# Side-chain changes in a minibinder against Paenibacillus FliT

The surface of the Paenibacillus flagellar protein FliT covered by the binder was long and mostly helical, with aromatic and aliphatic side chains interspersed among polar ones. The 67-residue minibinder lay against it with two helices.

Target sequence: MRSSSLLLEELAGLYKQVLEAPSFDRYEQVSEKMDQLYLDLSEKSFTAADKLTLEQIQNMHEKVIAVIQQEQKEIKNQINTMEMKKNVSNAYSTKASYTNDAFFVDIRN

Starting binder sequence: MSKKSIAKQIRELLKELKKAVEEKDPEAAKQLTSEINILLRLMDEDKFAKGRKIASFFEEKIDGYNQ

Predicted complex (target, then binder):
Amino acid sequence: MRSSSLLLEELAGLYKQVLEAPSFDRYEQVSEKMDQLYLDLSEKSFTAADKLTLEQIQNMHEKVIAVIQQEQKEIKNQINTMEMKKNVSNAYSTKASYTNDAFFVDIRN
Amino acid sequence: MSKKSIAKQIRELLKELKKAVEEKDPEAAKQLTSEINILLRLMDEDKFAKGRKIASFFEEKIDGYNQ
């Protein structure tokens, strides 16, 4: 296996790849490689220079997590918006035909 | 790369949910929302389980606990 410094450079490179176009999908594409690198690194001793690189990696990791959390929030917001439209329709009518043809067309469509 | 993205699956289900809402199909919309929420929970569980391991790694290797 490679030295600790080479493994850290590879891990940092993966974080940089994600952060070039940050999304959960982009993170998922590299997450198995990252998991293996963290596993390999868990058995390594680190120099002071390595710890500086680890701090950079930690910072990038936090940025990736924030991106994922924002993406989840946006997905939840989209669902809530669609549920608000559904609930408004239900509150004004018990029949889909009446609701579909009545005054909700301008709001829903 | 080896598995279909959870985020990609959610995007496809959101497209189907939009169609169900536009077609006034509340049973389909309810089912699709449930499927998306399950995937969001899987996304959270993967993130949090890995996140705790990674945080412990950084504490061990950087912080004074394991210096």
């Amino acid at each position: 296996m490679r030295s600790s410094s080479l493994l850290l450079e590879e891990l940092a490179g993966l974080y940089k790849q994600v952060l070039e176009a940050p999304s959960f999908d982009r993170y998922e594409q590299v997450s198995e490689k990252m998991d293996q690198l963290y596993l390999d690194l868990s058995e390594k001793s680190f120099t002071a220079a390595d710890k500086l690189t680890l701090e950079q990696i930690q910072n990038m990791h936090e940025k990736v997590i924030a991106v994922i959390q924002q993406e989840q929030k946006e997905i939840k917001n989209q669902i809530n918006t669609m549920e608000m439209k559904k609930n408004v329709s239900n509150a004004y009518s018990t029949k889909a035909s009446y609701t579909n043809d009545a005054f909700f067309v301008d709001i829903r469509n | 790369m080896s598995k279909k993205s959870i985020a990609k699956q959610i995007r496809e289900l959101l497209k189907e949910l939009k169609k169900a809402v536009e077609e006034k199909d509340p049973e389909a919309a309810k089912q699709l929302t449930s499927e998306i929420n399950i995937l969001l929970r899987l996304m959270d569980e993967d993130k949090f389980a890995k996140g705790r391991k990674i945080a412990s790694f950084f504490e061990e290797k950087i912080d004074g606990y394991n210096q």

All structures and binding outcomes were computed, and none was measured. Each candidate was made from, and compared with, the working design, meaning the best design up to that point. Residues belong to the binder unless identified as the target's.

## 1. Ala7 to Arg and Ile54 to Ser

Ala7, in the first helix, touched target Phe24 and Asp25, while Ile54, in the second, lay against target Tyr38 and His61. The predicted affinity of this candidate trailed that of the working design. Arg7 formed a salt bridge with target Glu71, but Ser54 lost target His61. Reduced hydrophobic burial may have outweighed the new ion pair.

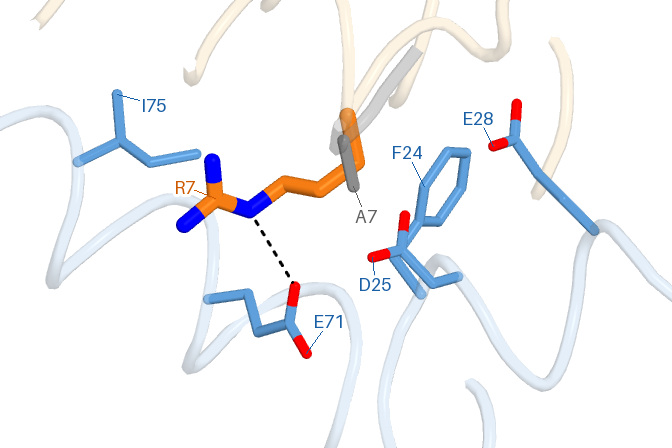
Ala7 to Arg, with the old side chain gray, the new one orange, and target residues including Phe24, Asp25 and Glu71 blue. Only one of the repeated predictions is pictured each time, with dashes for its possible hydrogen bonds; the text follows the consensus of the predictions, so the two can differ.

## 2. Ser2 to Ile and Leu14 to Tyr

Ser2, in a loop, had no stable partner, and Leu14, in the first helix, touched target Gln78. In this model, the changes left the binder far worse at binding. No reliable pose emerged, so contacts could not explain the loss.

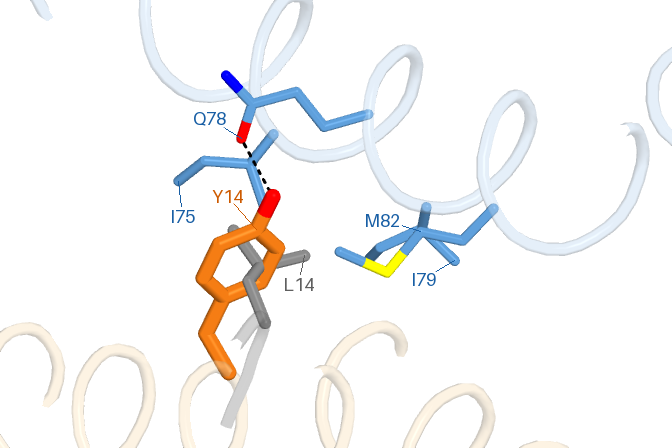
Leu14 to Tyr beside target Ile75, Gln78, Ile79 and Met82.

## 3. Lys8 to Arg

Lys8, in the first helix, made no lasting target contact. The change left the predicted interaction about the same and was not kept. Arg8 formed a salt bridge with target Asp25, possibly offset by the loss of Ser5's hydrogen bond to target Glu28.

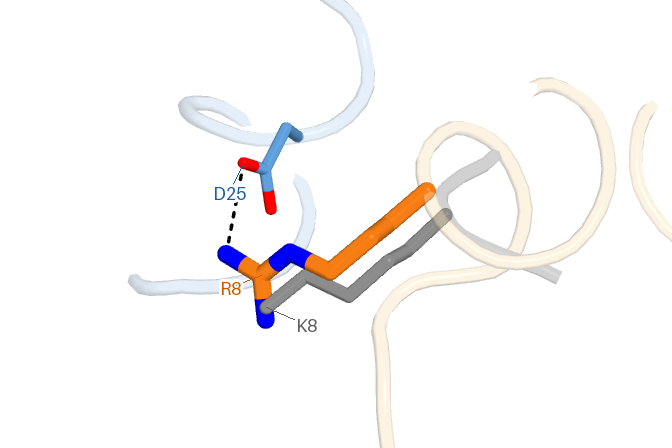
Lys8 to Arg beside target Asp25.

## 4. Lys50 to Pro and Lys61 to Gln

In the second helix, Lys50 formed a salt bridge with target Asp35. Lys61 hydrogen-bonded to the backbone of target Ser42 and Lys44 and rested on target Phe46. Computationally, the candidate bound less favorably than the working design. Its placement was uncertain, and neither change could be singled out as the cause.

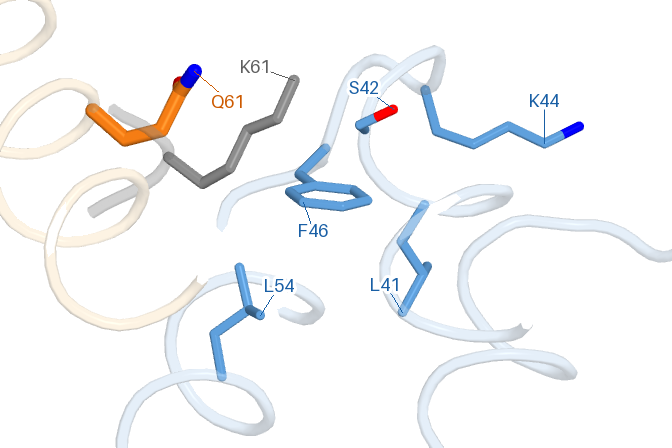
Lys61 to Gln, overlaid on the earlier design's pose, near target Ser42, Lys44 and Phe46.

## 5. Lys18 to Gln

Lys18, in the first helix, only grazed target Met82. The predicted consequence for complex formation was a gain, and Gln18 entered the working design. It settled against target Met82, whose nonpolar side chain may suit a neutral neighbor better than a charged one. Lys50 also gained contacts with target Tyr27 and Ser31.

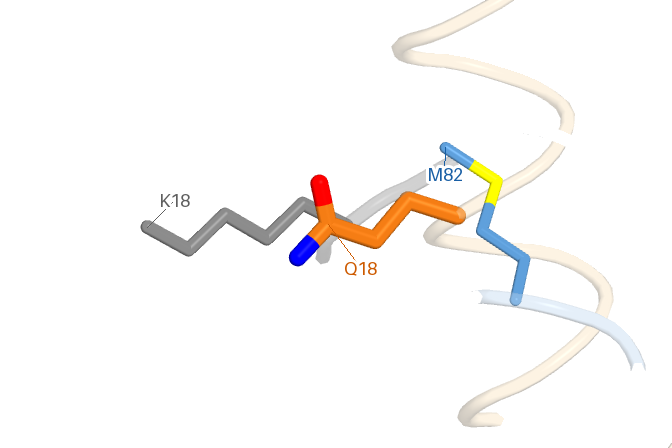
Lys18 to Gln beside target Met82.

## 6. Ser5 to Ala and Leu40 to Ile

Loop residue Ser5 brushed target Asp25 and Glu28. Leu40, in the second helix, sat against target Gln72, Ile75 and Lys76. The candidate's modelled affinity fell far below that of the working design. It could not be placed reliably, so a poor fit of isoleucine, which branches nearer the backbone, remained conjecture.

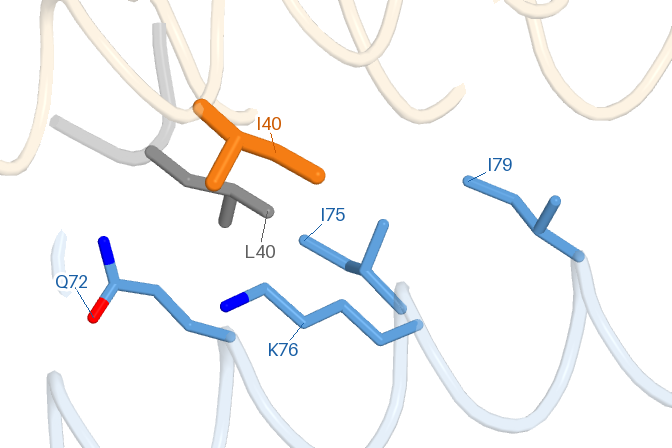
Leu40 to Ile among target Gln72, Ile75, Lys76 and Ile79.

## 7. Arg41 to Glu and Asp46 to Met

In the second helix, Arg41 had no stable target partner, while Asp46 hydrogen-bonded to target Tyr27 and lay near the like-charged target Asp35. In this model, the pair appeared to make the binder better at binding, and both changes were kept. Glu41 made no lasting contact. Met46 lay against target Phe24, Tyr27 and Glu28, with a backbone hydrogen bond to the tyrosine. Replacing repulsion with nonpolar packing was the likely reason, although neither change was tested alone.

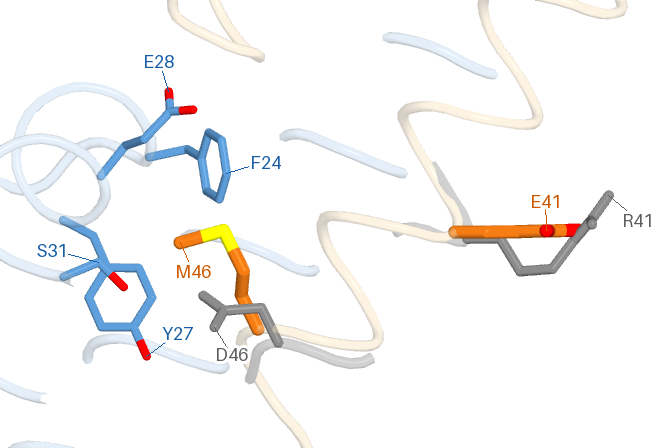
Asp46 to Met and Arg41 to Glu, with target Phe24, Tyr27, Glu28 and Ser31.

## 8. Leu14 to Ile and Lys61 to Leu

Leu14 now touched target Ile75, Gln78 and Met82, and Lys61 still bonded to the backbone of target Ser42 and Lys44. The changes weakened the predicted interaction. Ile14 retained only target Ile75. Leu61 reached target Phe46, Thr47 and Lys51, but its side chain could not donate hydrogen bonds. Losses at either site could have contributed.

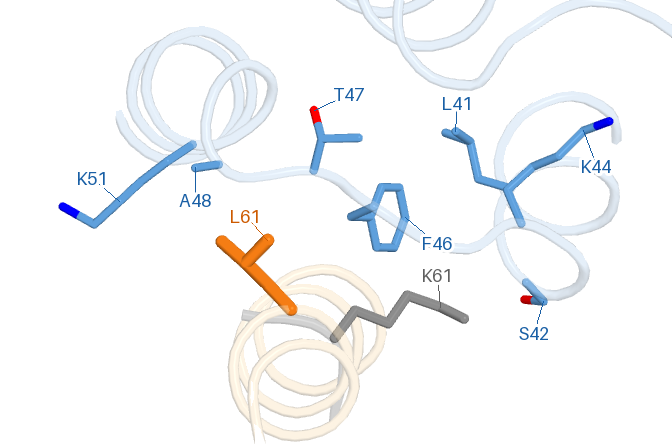
Lys61 to Leu near target Ser42, Lys44, Phe46, Thr47 and Lys51.

## 9. Lys47 to Leu and Lys53 to Phe

In the second helix, Lys47 ran along target Ile65, Ile68 and Gln69 and hydrogen-bonded to target Gln72, while Lys53 touched target Tyr38. Computationally, this candidate bound far less favorably than the working design. The pose shifted, with Phe53 still on target Tyr38 but Leu47 touching only target Ile68. Leucine's shorter reach and lack of a polar tip may have been responsible.

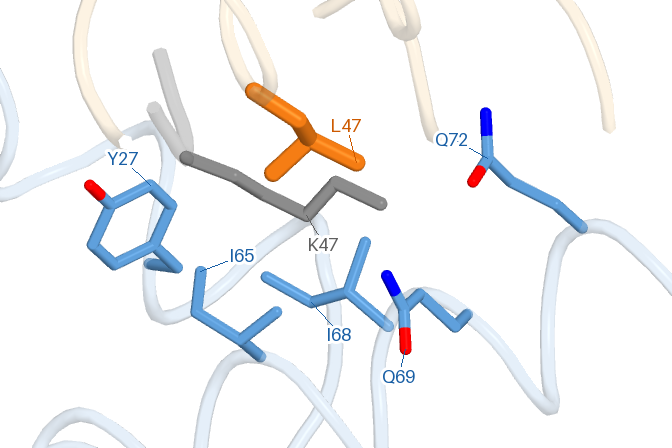
Lys47 to Leu beside target Ile65, Ile68, Gln69 and Gln72.

## 10. Lys24 to Leu

Lys24, in the loop between the helices, made marginal contact with target Ser89. The computed effect on complex formation was a loss. Leu24 found no stable partner, and the contacts offered no clear explanation.

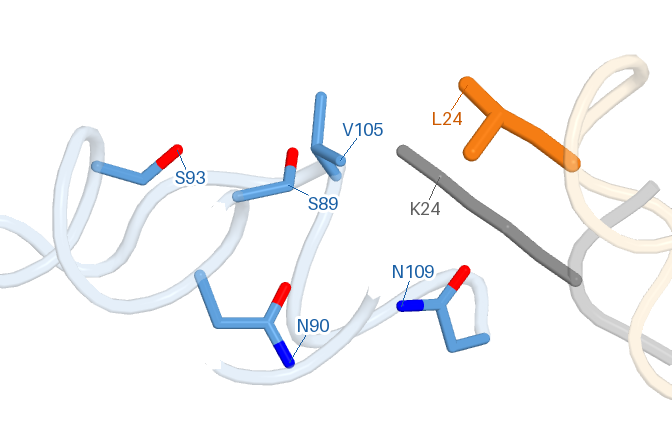
Lys24 to Leu with target Ser89, Asn90 and Ser93.

## 11. Val21 to Ile and Lys47 to Leu

Val21, in the first helix, touched target Lys86, and Lys47 spanned target Ile65 to Gln72. Predicted affinity trailed that of the working design by a wide margin. Ile21 added target Met82, but Leu47 again kept only target Ile68. A second large loss with a different companion change cast suspicion on Leu47.

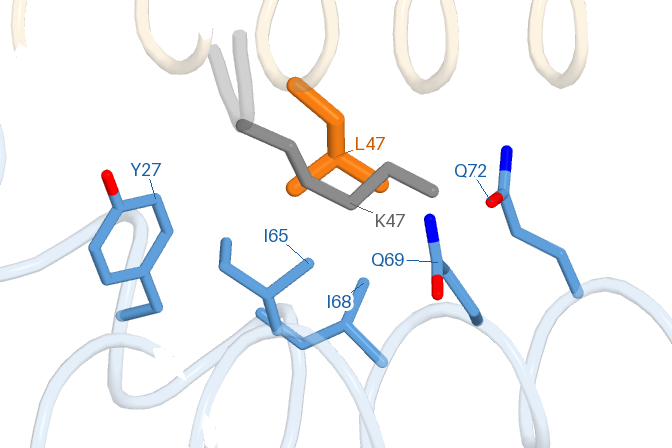
Lys47 to Leu with target Tyr27, Ile65, Ile68 and Gln72.

## 12. Leu40 to Asn and Lys61 to Trp

Leu40 covered target Gln72, Ile75 and Lys76, while Lys61 held the backbone of target Ser42 and Lys44. In this model, the changes left the binder much poorer at binding. Asn40 added a hydrogen bond to target Gln72 but lost the other two neighbors. Trp61 spread over target Phe46 to Ala48 and bonded instead to the backbone of target Thr47, while Ile62 lost target Phe46 and Lys51. The new contacts apparently did not compensate.

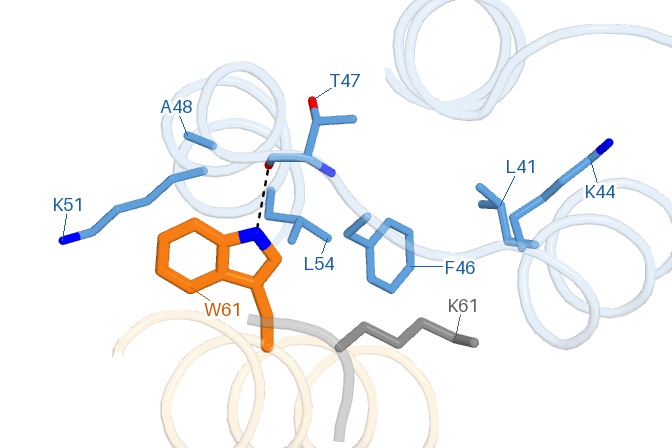
Lys61 to Trp beside target Phe46, Thr47, Ala48, Lys51 and Leu54.

## 13. Ile6 to Tyr and Leu40 to Glu

Ile6, in the first helix, touched target Phe24 and Glu28, with a backbone hydrogen bond to the latter. Leu40 rested on target Gln72, Ile75 and Lys76. The pair greatly weakened the modelled interaction. The binder moved, leaving Tyr6 with only target Phe24 and Glu40 with only target Ile75. A bulky ring and a charge beside a nonpolar residue may both have fitted poorly.

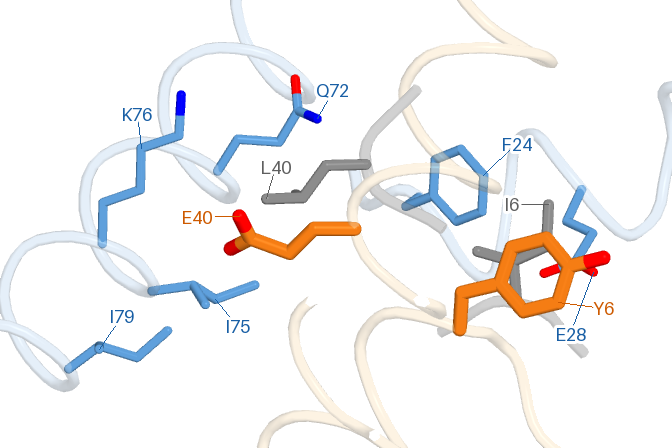
Leu40 to Glu and Ile6 to Tyr, with target Phe24, Glu28, Gln72 and Ile75.

## 14. Lys24 to Gly and Met46 to Ile

Lys24 skimmed target Ser89, and Met46 lay across target Phe24, Tyr27 and Glu28. Computationally, the candidate bound much less well than the working design. In an altered pose, Gly24 had no stable partner and Ile46 retained only target Phe24. The shorter, branched isoleucine probably lacked methionine's reach, although losing Lys24 had also been unfavorable alone.

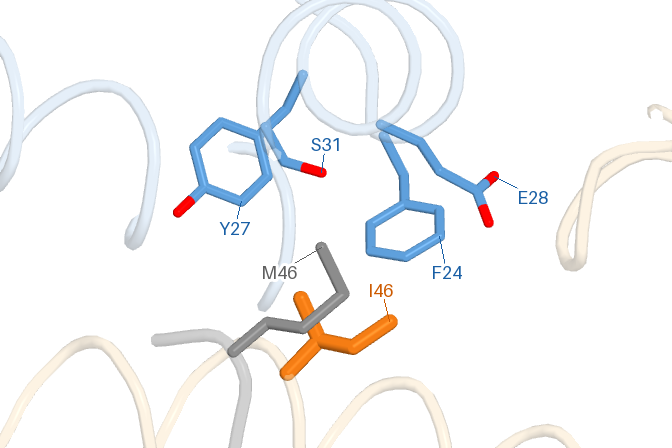
Met46 to Ile beside target Phe24, Tyr27, Glu28 and Ser31.

## 15. Ile6 to Ala and Lys50 to Arg

Ile6 contacted target Phe24 and Glu28, while Lys50 engaged target Tyr27, Ser31, Met34, Asp35 and Tyr38. The predicted consequence for complex formation was a large loss. The binder shifted, Ala6 scarcely reached its neighbors, and Arg50 kept only target Asp35. The salt bridge seemed insufficient once packing was lost at both sites.

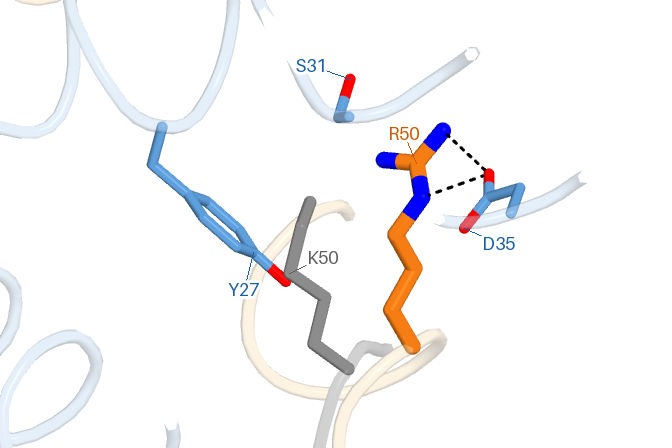
Lys50 to Arg near target Tyr27, Ser31 and Asp35, with the old binder overlaid on the new pose.

## 16. Asp44 to Ser and Lys61 to Gln

Asp44, in the second helix, hydrogen-bonded to target Gln72, and Lys61 to the backbone of target Ser42 and Lys44. Computed affinity fell far short of the working design's. Ser44 preserved its bond, whereas Gln61 made only glancing contacts and Ile62 lost target Phe46 and Lys51. Position 61 was therefore the likelier cause.

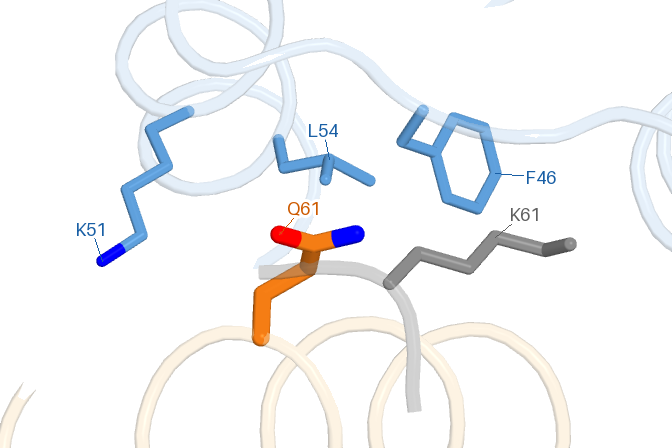
Lys61 to Gln near target Phe46, Lys51 and Leu54, with the old binder overlaid on the new pose.

## 17. Lys47 to Gln and Lys61 to Arg

Both lysines combined packing with hydrogen bonds, Lys47 to target Gln72 and Lys61 to target Ser42 and Lys44. In this model, replacing them left the binder far worse at binding. The pose changed, Gln47 touched only target Ile68, and Arg61 kept the bond to target Ser42 but lost the other. Even polar substitutes apparently failed to reproduce lysine's geometry.

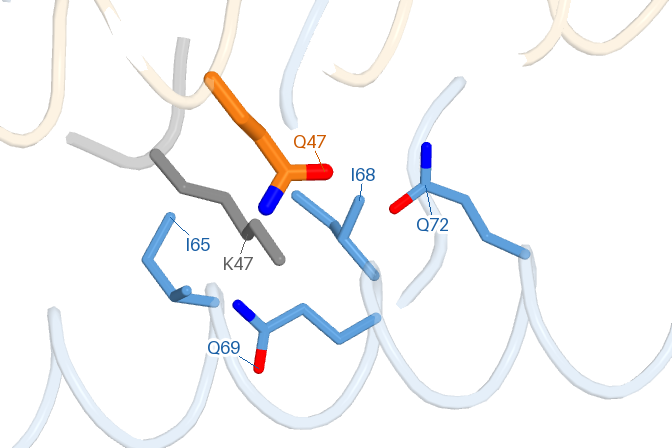
Lys47 to Gln beside target Ile65, Ile68, Gln69 and Gln72.

## 18. Lys30 to Arg and Lys50 to Pro

Lys30, in the second helix, had no lasting target contact. Lys50 touched target Tyr27, Met34 and Tyr38, hydrogen-bonded to target Ser31 and paired with target Asp35. The changes strengthened the predicted interaction, and both were kept. Arg30 remained without a partner, while Pro50 nestled against target Tyr38 and His61. Proline often disrupts helices, but its compact ring may have suited these aromatic neighbors. Its effect was not isolated, and its poorer showing in candidate 4 may have reflected Gln61 or the earlier background.

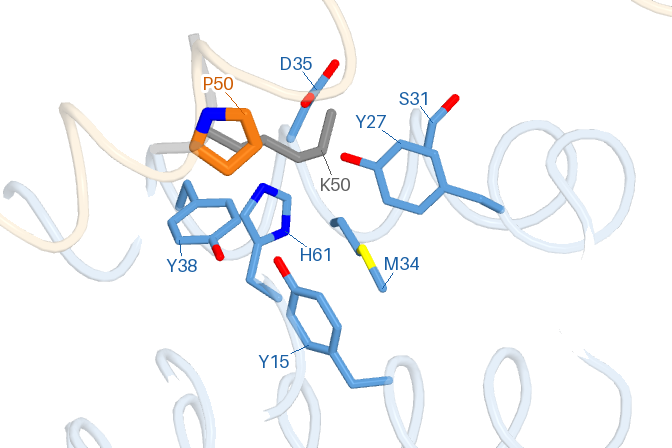
Lys50 to Pro with target Ser31, Asp35, Tyr38 and His61.

## 19. Ile6 to Phe

Ile6 touched target Phe24 and made a backbone hydrogen bond with target Glu28. Computationally, this candidate bound far less favorably than the working design. Phe6 kept both contacts, but Ala7 lost target Phe24, Met43 lost target Ile68, and Met46 no longer packed against target Tyr27. The larger ring probably disturbed the surrounding fit.

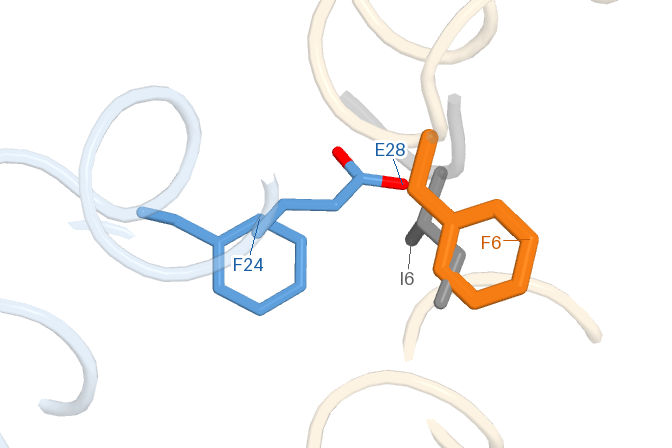
Ile6 to Phe beside target Phe24 and Glu28.

## Final design and the target's preferences

Candidate 18 was the best overall, with predicted binding far better than the start. It carried Lys18 to Gln, Lys30 to Arg, Arg41 to Glu, Asp46 to Met and Lys50 to Pro.

Final binder sequence: MSKKSIAKQIRELLKELQKAVEEKDPEAARQLTSEINILLELMDEMKFAPGRKIASFFEEKIDGYNQ

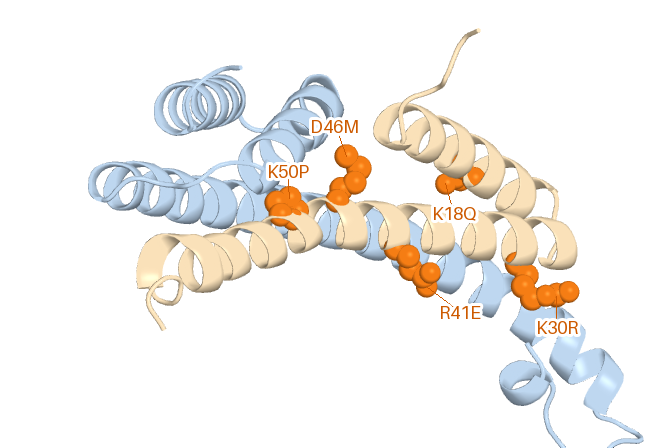
The final complex, with the target pale blue, the binder pale orange and side chains that differ from the start as orange spheres.

The predictions favored closely fitted nonpolar side chains: Ile6 and Met46 around target Phe24, Leu14 and Leu40 around target Ile75, and Pro50 and Ile54 at target Tyr38 and His61. Phe57 and Phe58, never varied, extended this surface over target Leu54. Neutral Gln18 was preferred to lysine beside target Met82. Lysine was favored at positions 47 and 61, where it both packed and hydrogen-bonded, reaching target Gln72 and the backbone of target Ser42 and Lys44, respectively.

The predictions argued against an aromatic or very small residue at position 6, an acidic or branched one at 46, and replacement of Leu14, Lys24, Leu40, Lys47 or Lys61. Among these preferences, only those at positions 6, 18 and 24 had support from single changes, and the rest were inferred from pairs. Overall, the predictions favored preserving close packing over trading it for an extra salt bridge or hydrogen bond.